Biochemist: The target is p10 from Alphabaculovirus: MSQNILLLIRADIQAVSQKVDVLQSSVDDVRANLPDVTELNEKLDAQSASLATLQTAVDAITDILNPEIPEIPEVPDVPDVPLRKKKSSPK

The starting minibinder is: SMVPELMDDITRLFRRLVRTRRESRGVSPKRSREVKRYLRIAASLFARALKAAGGRPSRRERRRLKRYIRVSRRLAQ

Here is the predicted structure of the unmutated complex.
């Protein structure tokens, strides 16, 4: 039963991966042709802090699959980290 | 079972999308919106793989999935 569903999921992953390849090439082309990237780099730097948080969240997915990976990343998880851990939150 | 391999594949896909989003931001708003759509699709694929693995994801797994969806939304902004 689950084999058919898993094969469908694999096919969807492959389809999305192909689209990401195309997107990445398109992004590379746009960046290569930019006449002035200084202002864009400043915006990208501001967004990089948010992306670092997103990278931590992606690694947290890996934690679900591989519990050996540290649960608390050096960069804070997305703000949805439960601040309501009411369990003696003094720490 | 294929589930661990699918989860690894989806995780790699998320990492690629995060990188592509970072490189597209401020350069191509159209491409950034396309990455947002694919991040949401990747989160849905994760949920489908979890459901296929046990038919019922744990509360912990559902919380992780909700975080991925929320993260995908923030990335797209």
């Amino acid at each position: 039963m689950s084999q058919n569903i898993l094969l469908l999921i694999r096919a969807d992953i492959q389809a999305v991966s192909q689209k990401v390849d195309v997107l990445q090439s398109s992004v590379d082309d746009v960046r290569a042709n930019l006449p002035d990237v200084t202002e864009l780099n400043e915006k990208l730097d501001a967004q990089s802090a948010s992306l670092a948080t997103l990278q931590t969240a992606v690694d947290a997915i890996t934690d679900i699959l591989n519990p050996e990976i540290p649960e608390i990343p050096e960069v804070p998880d997305v703000p949805d980290v439960p601040l309501r851990k009411k369990k003696s939150s003094p720490k | 079972s294929m589930v661990p391999e699918l989860m690894d594949d989806i995780t790699r896909l998320f990492r690629r999308l995060v990188r592509t989003r970072r490189e597209s931001r401020g350069v191509s708003p159209k491409r950034s919106r396309e990455v947002k759509r694919y991040l949401r699709i990747a989160a849905s694929l994760f949920a489908r793989a979890l459901k296929a693995a046990g038919g019922r994801p744990s509360r912990r797994e559902r919380r992780r999935l909700k975080r991925y969806i929320r993260v995908s939304r923030r990335l797209a902004q």

Structural biologist: Every structure and outcome here comes from computed predictions, and none from measurement.

Biochemist: Binder Arg63, in helix 3, has no steady target contact. Does p.Arg63Ile hurt binding?

Structural biologist: No, predicted binding is essentially unchanged. The pose shifts, but isoleucine finds no lasting partner either. The starting design remains the running best.

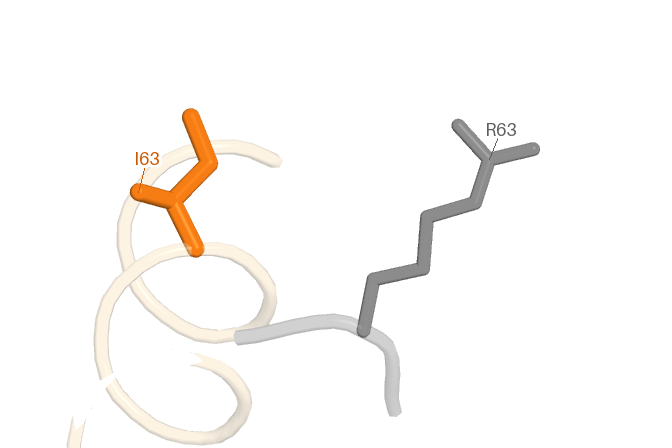
The p.Arg63Ile site, old side chain gray and new orange, with no target residue (otherwise blue) near enough to draw. Only one of the repeated predictions is pictured each time, with dashes for its possible hydrogen bonds; the text counts only contacts that most of the models share.

Biochemist: In helix 1, binder Leu6 touches target Leu6, Ile9, Arg10 and Ile13, while binder Ser24 touches target Val27. Does p.Leu6Trp+p.Ser24Met raise, lower or preserve binding?

Structural biologist: It lowers predicted binding, and no reliable pose emerges. Either larger side chain might crowd the interface.

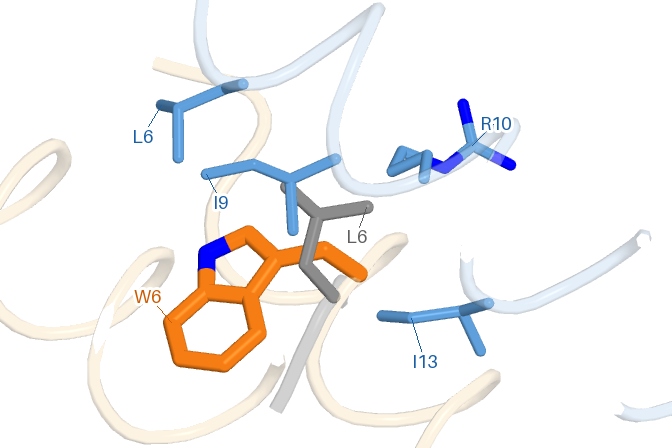
Replacement p.Leu6Trp with target Leu6, Ile9, Arg10 and Ile13.

Biochemist: Binder Glu34, in helix 2, rests against target Leu23. True or false: p.Glu34Phe weakens binding.

Structural biologist: False; predicted binding barely moves. In a shifted pose, phenylalanine keeps target Leu23 and adds Leu44, Gln47, Ser48 and Leu51, without evident benefit.

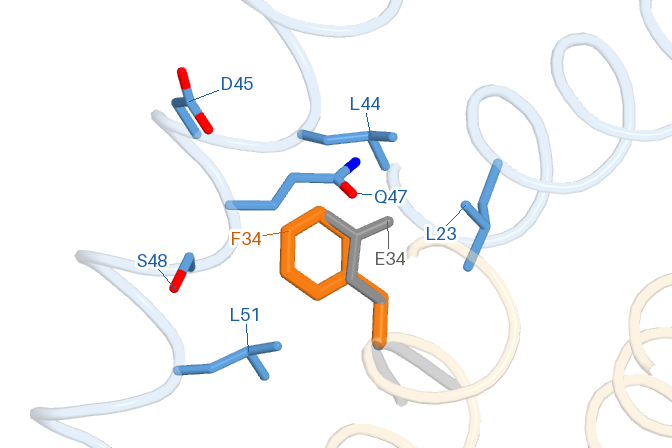
Replacement p.Glu34Phe with target Leu23, Leu44, Gln47, Ser48 and Leu51.

Biochemist: Back at binder Leu6, beside target Leu6, Ile9, Arg10 and Ile13, would the p.Leu6Ser mutant bind better or worse than the running best?

Structural biologist: Worse, the prediction says, with no dependable pose. Small, polar serine probably cannot cover that largely hydrophobic patch.

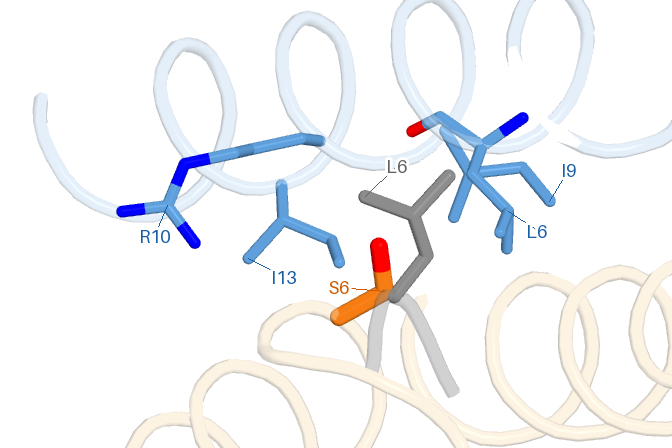
Replacement p.Leu6Ser with target Leu6, Ile9, Arg10 and Ile13.

Biochemist: Binder Arg15, in helix 1, lacks a stable target partner. Does p.Arg15Gln hurt binding?

Structural biologist: No, modelled binding stays about level. The pose moves, but glutamine also stays unengaged, suggesting this position contributes little.

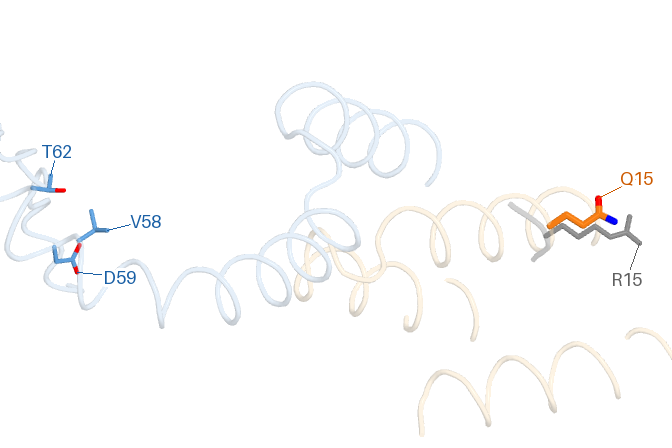
Replacement p.Arg15Gln with target Val58, Asp59 and Thr62.

Biochemist: Binder Arg25, in a loop, has no steady contact; binder Ala52, in helix 2, meets target Leu6. Does p.Arg25Gln+p.Ala52Leu raise, lower or preserve binding?

Structural biologist: It lowers computed binding and leaves the pose uncertain. Leucine may be too bulky there, though the two replacements aren't separated.

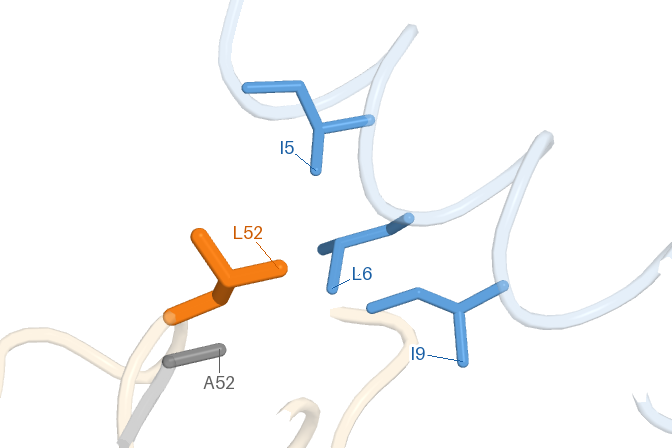
Replacement p.Ala52Leu with target Ile5, Leu6 and Ile9.

Biochemist: Binder Tyr38, in helix 2, lies against target Lys19 and Leu23, while binder Arg25 is unengaged. True or false: p.Arg25Leu+p.Tyr38Leu weakens binding.

Structural biologist: False, it is predicted to bind more strongly and becomes the running best. In a shifted pose, binder Leu25 grazes target Leu44, and binder Leu38 retains target Lys19, which binder Arg37 now approaches despite their like charges. Leucine may fit more easily than tyrosine's ring, but either replacement could be responsible.

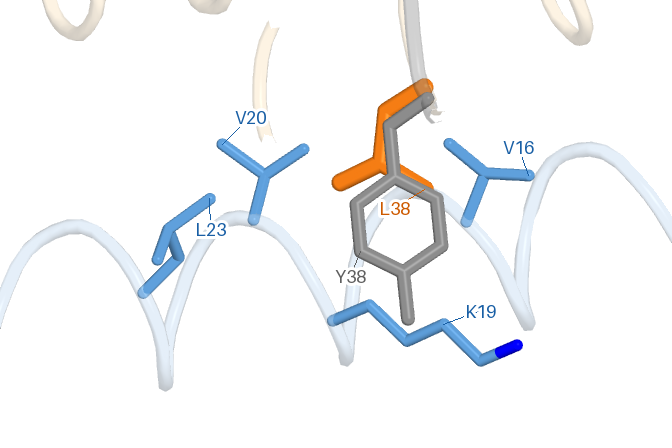
Replacement p.Tyr38Leu with target Val16, Lys19, Val20 and Leu23.

Biochemist: Binder Ser24 touches target Val27; binder Arg64, in helix 3, has no regular target partner. Would p.Ser24Asn+p.Arg64Met bind better or worse than the running best?

Structural biologist: Worse, by prediction, and in a different pose. Asparagine only brushes target Val20 and Gln24, while methionine stays unengaged. Losing serine's close fit is a possible cause.

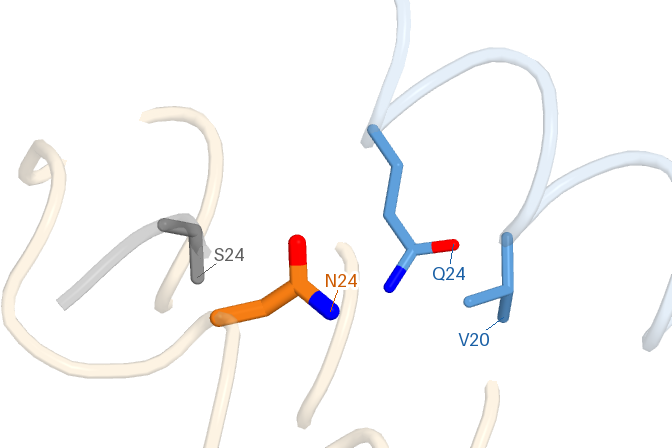
Replacement p.Ser24Asn with target Val20 and Gln24.

Biochemist: Binder Glu34 still meets target Leu23. Does p.Glu34Trp hurt binding?

Structural biologist: Yes, it hurts predicted binding. Tryptophan keeps that contact, but the pose shifts and binder Ser24 loses target Val27. Phenylalanine was tolerated in the starting design, so the larger ring or the changed surroundings may matter.

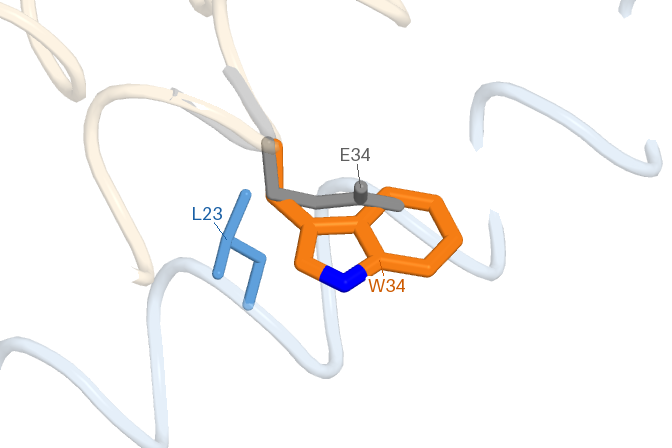
Replacement p.Glu34Trp with target Leu23.

Biochemist: Binder Ala52 now skims target Ser2, Ile5, Leu6 and Ile9. Does p.Ala52Tyr raise, lower or preserve binding?

Structural biologist: It lowers modelled binding. Tyrosine presses against target Ile5 and Ile9 and the pose moves, perhaps because the ring needs more room than this site offers.

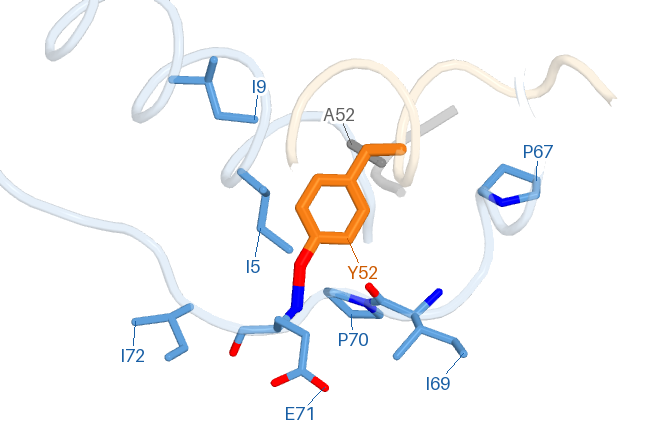
Replacement p.Ala52Tyr with target residues including Ile5 and Ile9.

Biochemist: Binder Leu25 lightly touches target Leu44. True or false: p.Leu25Ile weakens binding.

Structural biologist: False; computed binding hardly changes, so leucine stays. Isoleucine contacts target Gln47 instead, and this loop position seems to accept either isomer.

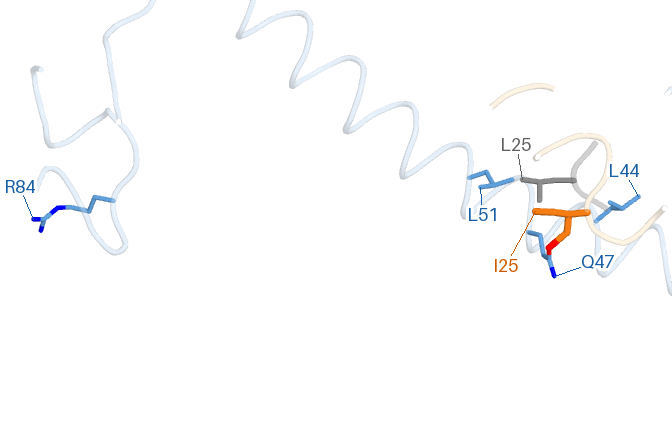
Replacement p.Leu25Ile with target Leu44, Gln47, Leu51 and Arg84.

Biochemist: Binder Arg48, in helix 2, touches target Ile9 and forms a salt bridge with target Asp12; binder Arg15 is unengaged. Would p.Arg15Leu+p.Arg48Trp bind better or worse than the running best?

Structural biologist: Far worse in the prediction, with no trustworthy pose. Trading a charge pair for a bulky ring is the likelier cause, although leucine at binder position 15 could contribute.

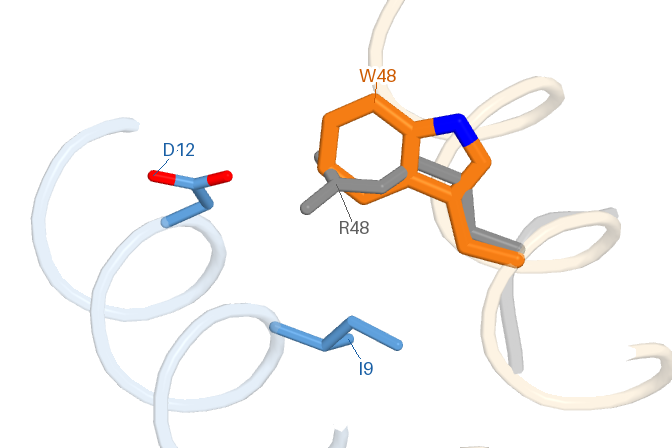
Replacement p.Arg48Trp with target Ile9 and Asp12.

Biochemist: Binder Thr20, in helix 1, sits against target Gln24 and hydrogen-bonds to it. Does p.Thr20Arg hurt binding?

Structural biologist: Yes, predicted binding falls sharply, and no convincing pose remains. Long, charged arginine probably cannot fit where compact threonine makes its bond.

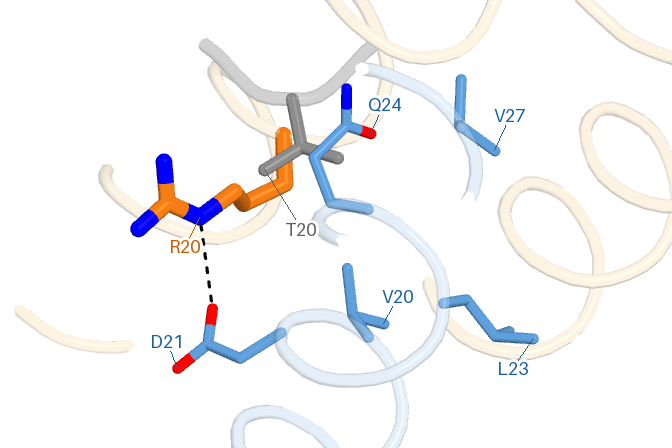
Replacement p.Thr20Arg with target Val20, Asp21, Leu23, Gln24 and Val27.

Biochemist: Binder Arg31, in helix 2, lies along target Leu23, Ser26, Val27 and Val30, hydrogen-bonding to the serine. Does p.Arg31Lys raise, lower or preserve binding?

Structural biologist: It lowers expected binding. The pose shifts and lysine loses the hydrogen bond and target Val30, although binder Leu65 now meets target Leu65. Arginine's reach and broad guanidinium group apparently matter beyond its charge.

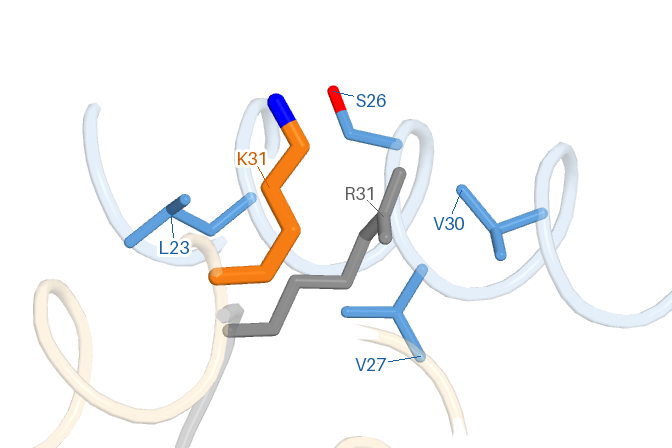
Replacement p.Arg31Lys with target Leu23, Ser26, Val27 and Val30.

Biochemist: Binder Val35, in helix 2, leans on target Leu23. True or false: p.Val35Ala weakens binding.

Structural biologist: False, predicted binding strengthens, and this mutant becomes the running best. Alanine only grazes target Leu23, but binder Thr20 now reaches that residue, and binder Leu13 gains target Ile13. Less bulk may let helix 1 settle closer.

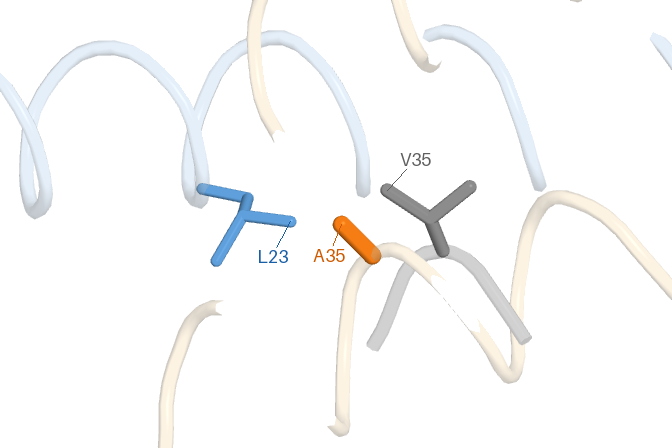
Replacement p.Val35Ala with target Leu23.

Biochemist: Binder Ala52 still brushes target Ser2, Ile5, Leu6 and Ile9. Would p.Ala52Pro bind better or worse than the running best?

Structural biologist: Worse, as modelled. Proline sits against target Ile5 and Leu6, but it lacks a backbone amide hydrogen and may distort helix 2.

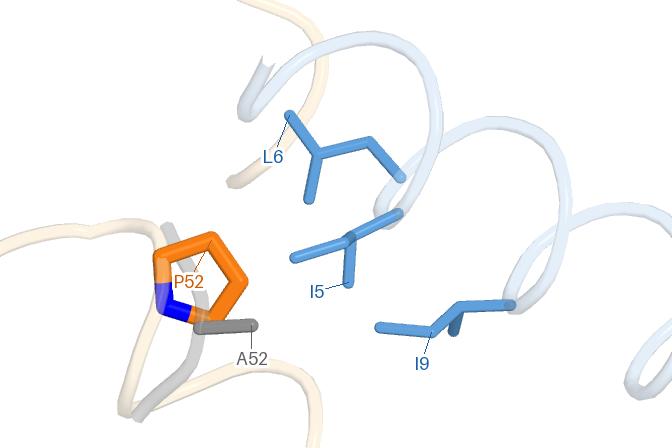
Replacement p.Ala52Pro with target Ile5, Leu6 and Ile9.

Biochemist: Binder Met2, in the opening loop, touches target Leu6, Leu7 and Arg10; binder Arg31 still contacts target Leu23, Ser26, Val27 and Val30. Does p.Met2Phe+p.Arg31Ala hurt binding?

Structural biologist: Yes, it hurts computed binding. In a shifted pose, phenylalanine merely skims target Leu6 and Arg10, and alanine scarcely reaches target Leu23 and Val27. Both sites loosen, so either could explain the loss.

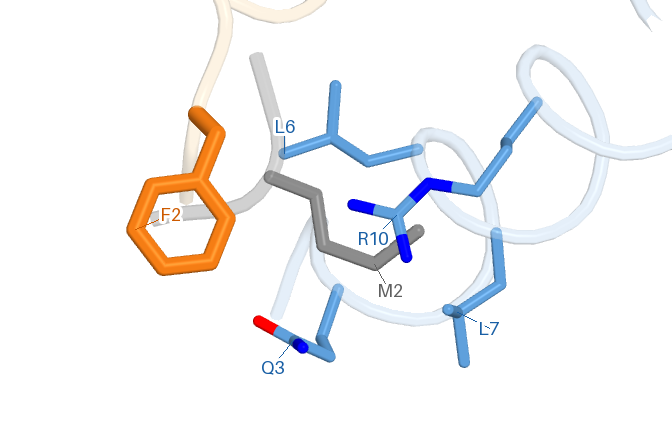
Replacement p.Met2Phe with target Gln3, Leu6, Leu7 and Arg10.

Biochemist: Binder Arg16, in helix 1, has a hydrogen bond to target Ser17, a contact with Val20 and a salt bridge to Asp21. Does p.Arg16Lys raise, lower or preserve binding?

Structural biologist: It raises predicted binding and is carried forward. Lysine keeps both polar interactions but leaves target Val20. As the pose shifts, binder Met2 loses target Leu6, binder Thr20 stops packing against target Gln24, and binder Arg48 loses its bridge to target Asp12. These contacts don't explain the gain, but that bridge looks dispensable here.

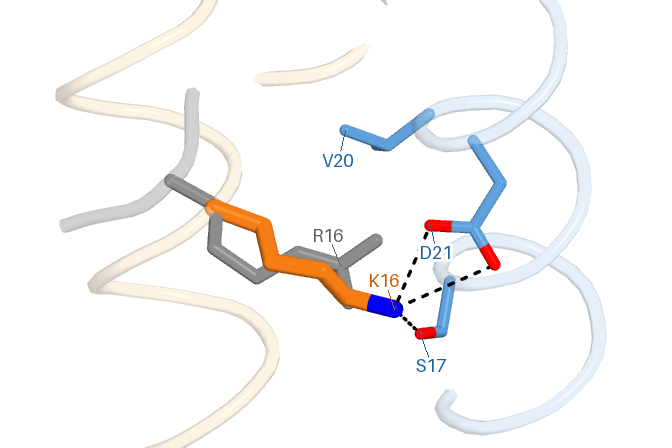
Replacement p.Arg16Lys with target Ser17, Val20 and Asp21.

Biochemist: Which design is best overall?

Structural biologist: The one carrying p.Arg16Lys+p.Arg25Leu+p.Val35Ala+p.Tyr38Leu, predicted to bind far better than the start: SMVPELMDDITRLFRKLVRTRRESLGVSPKRSREAKRLLRIAASLFARALKAAGGRPSRRERRRLKRYIRVSRRLAQ

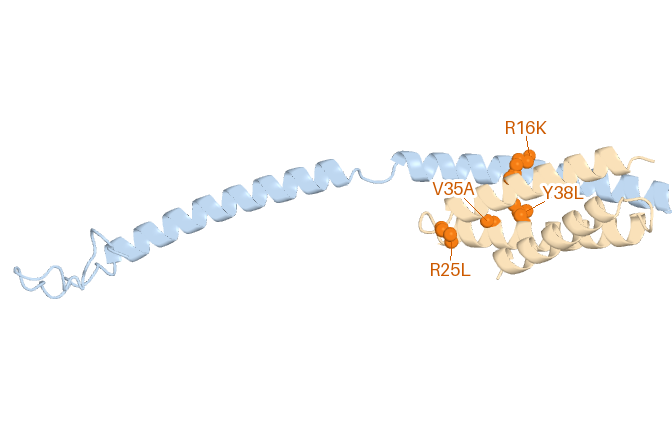
The final complex, target pale blue and binder pale orange, with side chains that differ from the start as orange spheres.

Biochemist: What does this target want from a binder?

Structural biologist: The predictions favor two helices covering a hydrophobic stripe on the target helix. Binder Ile10, Leu13, Leu17, Leu38 and Leu45 supply aliphatic side chains around target Ile13, Val16 and Val20, and binder position 6 prefers leucine to serine. Polar partners run alongside: binder Lys16 for target Ser17 and Asp21, compact binder Thr20 for target Gln24, and binder Arg31 for target Ser26.

On the binder, they also favor alanine at 35 and 52, and leucines at 25 and 38, judged as a pair. They disfavor arginine at 20, tryptophan at 34, shortening Arg31, and bulk or proline at 52. Enlarging Ser24 or placing tryptophan at 48 looks risky, though only from double mutants. Overall, fit seems to count for more than added contacts.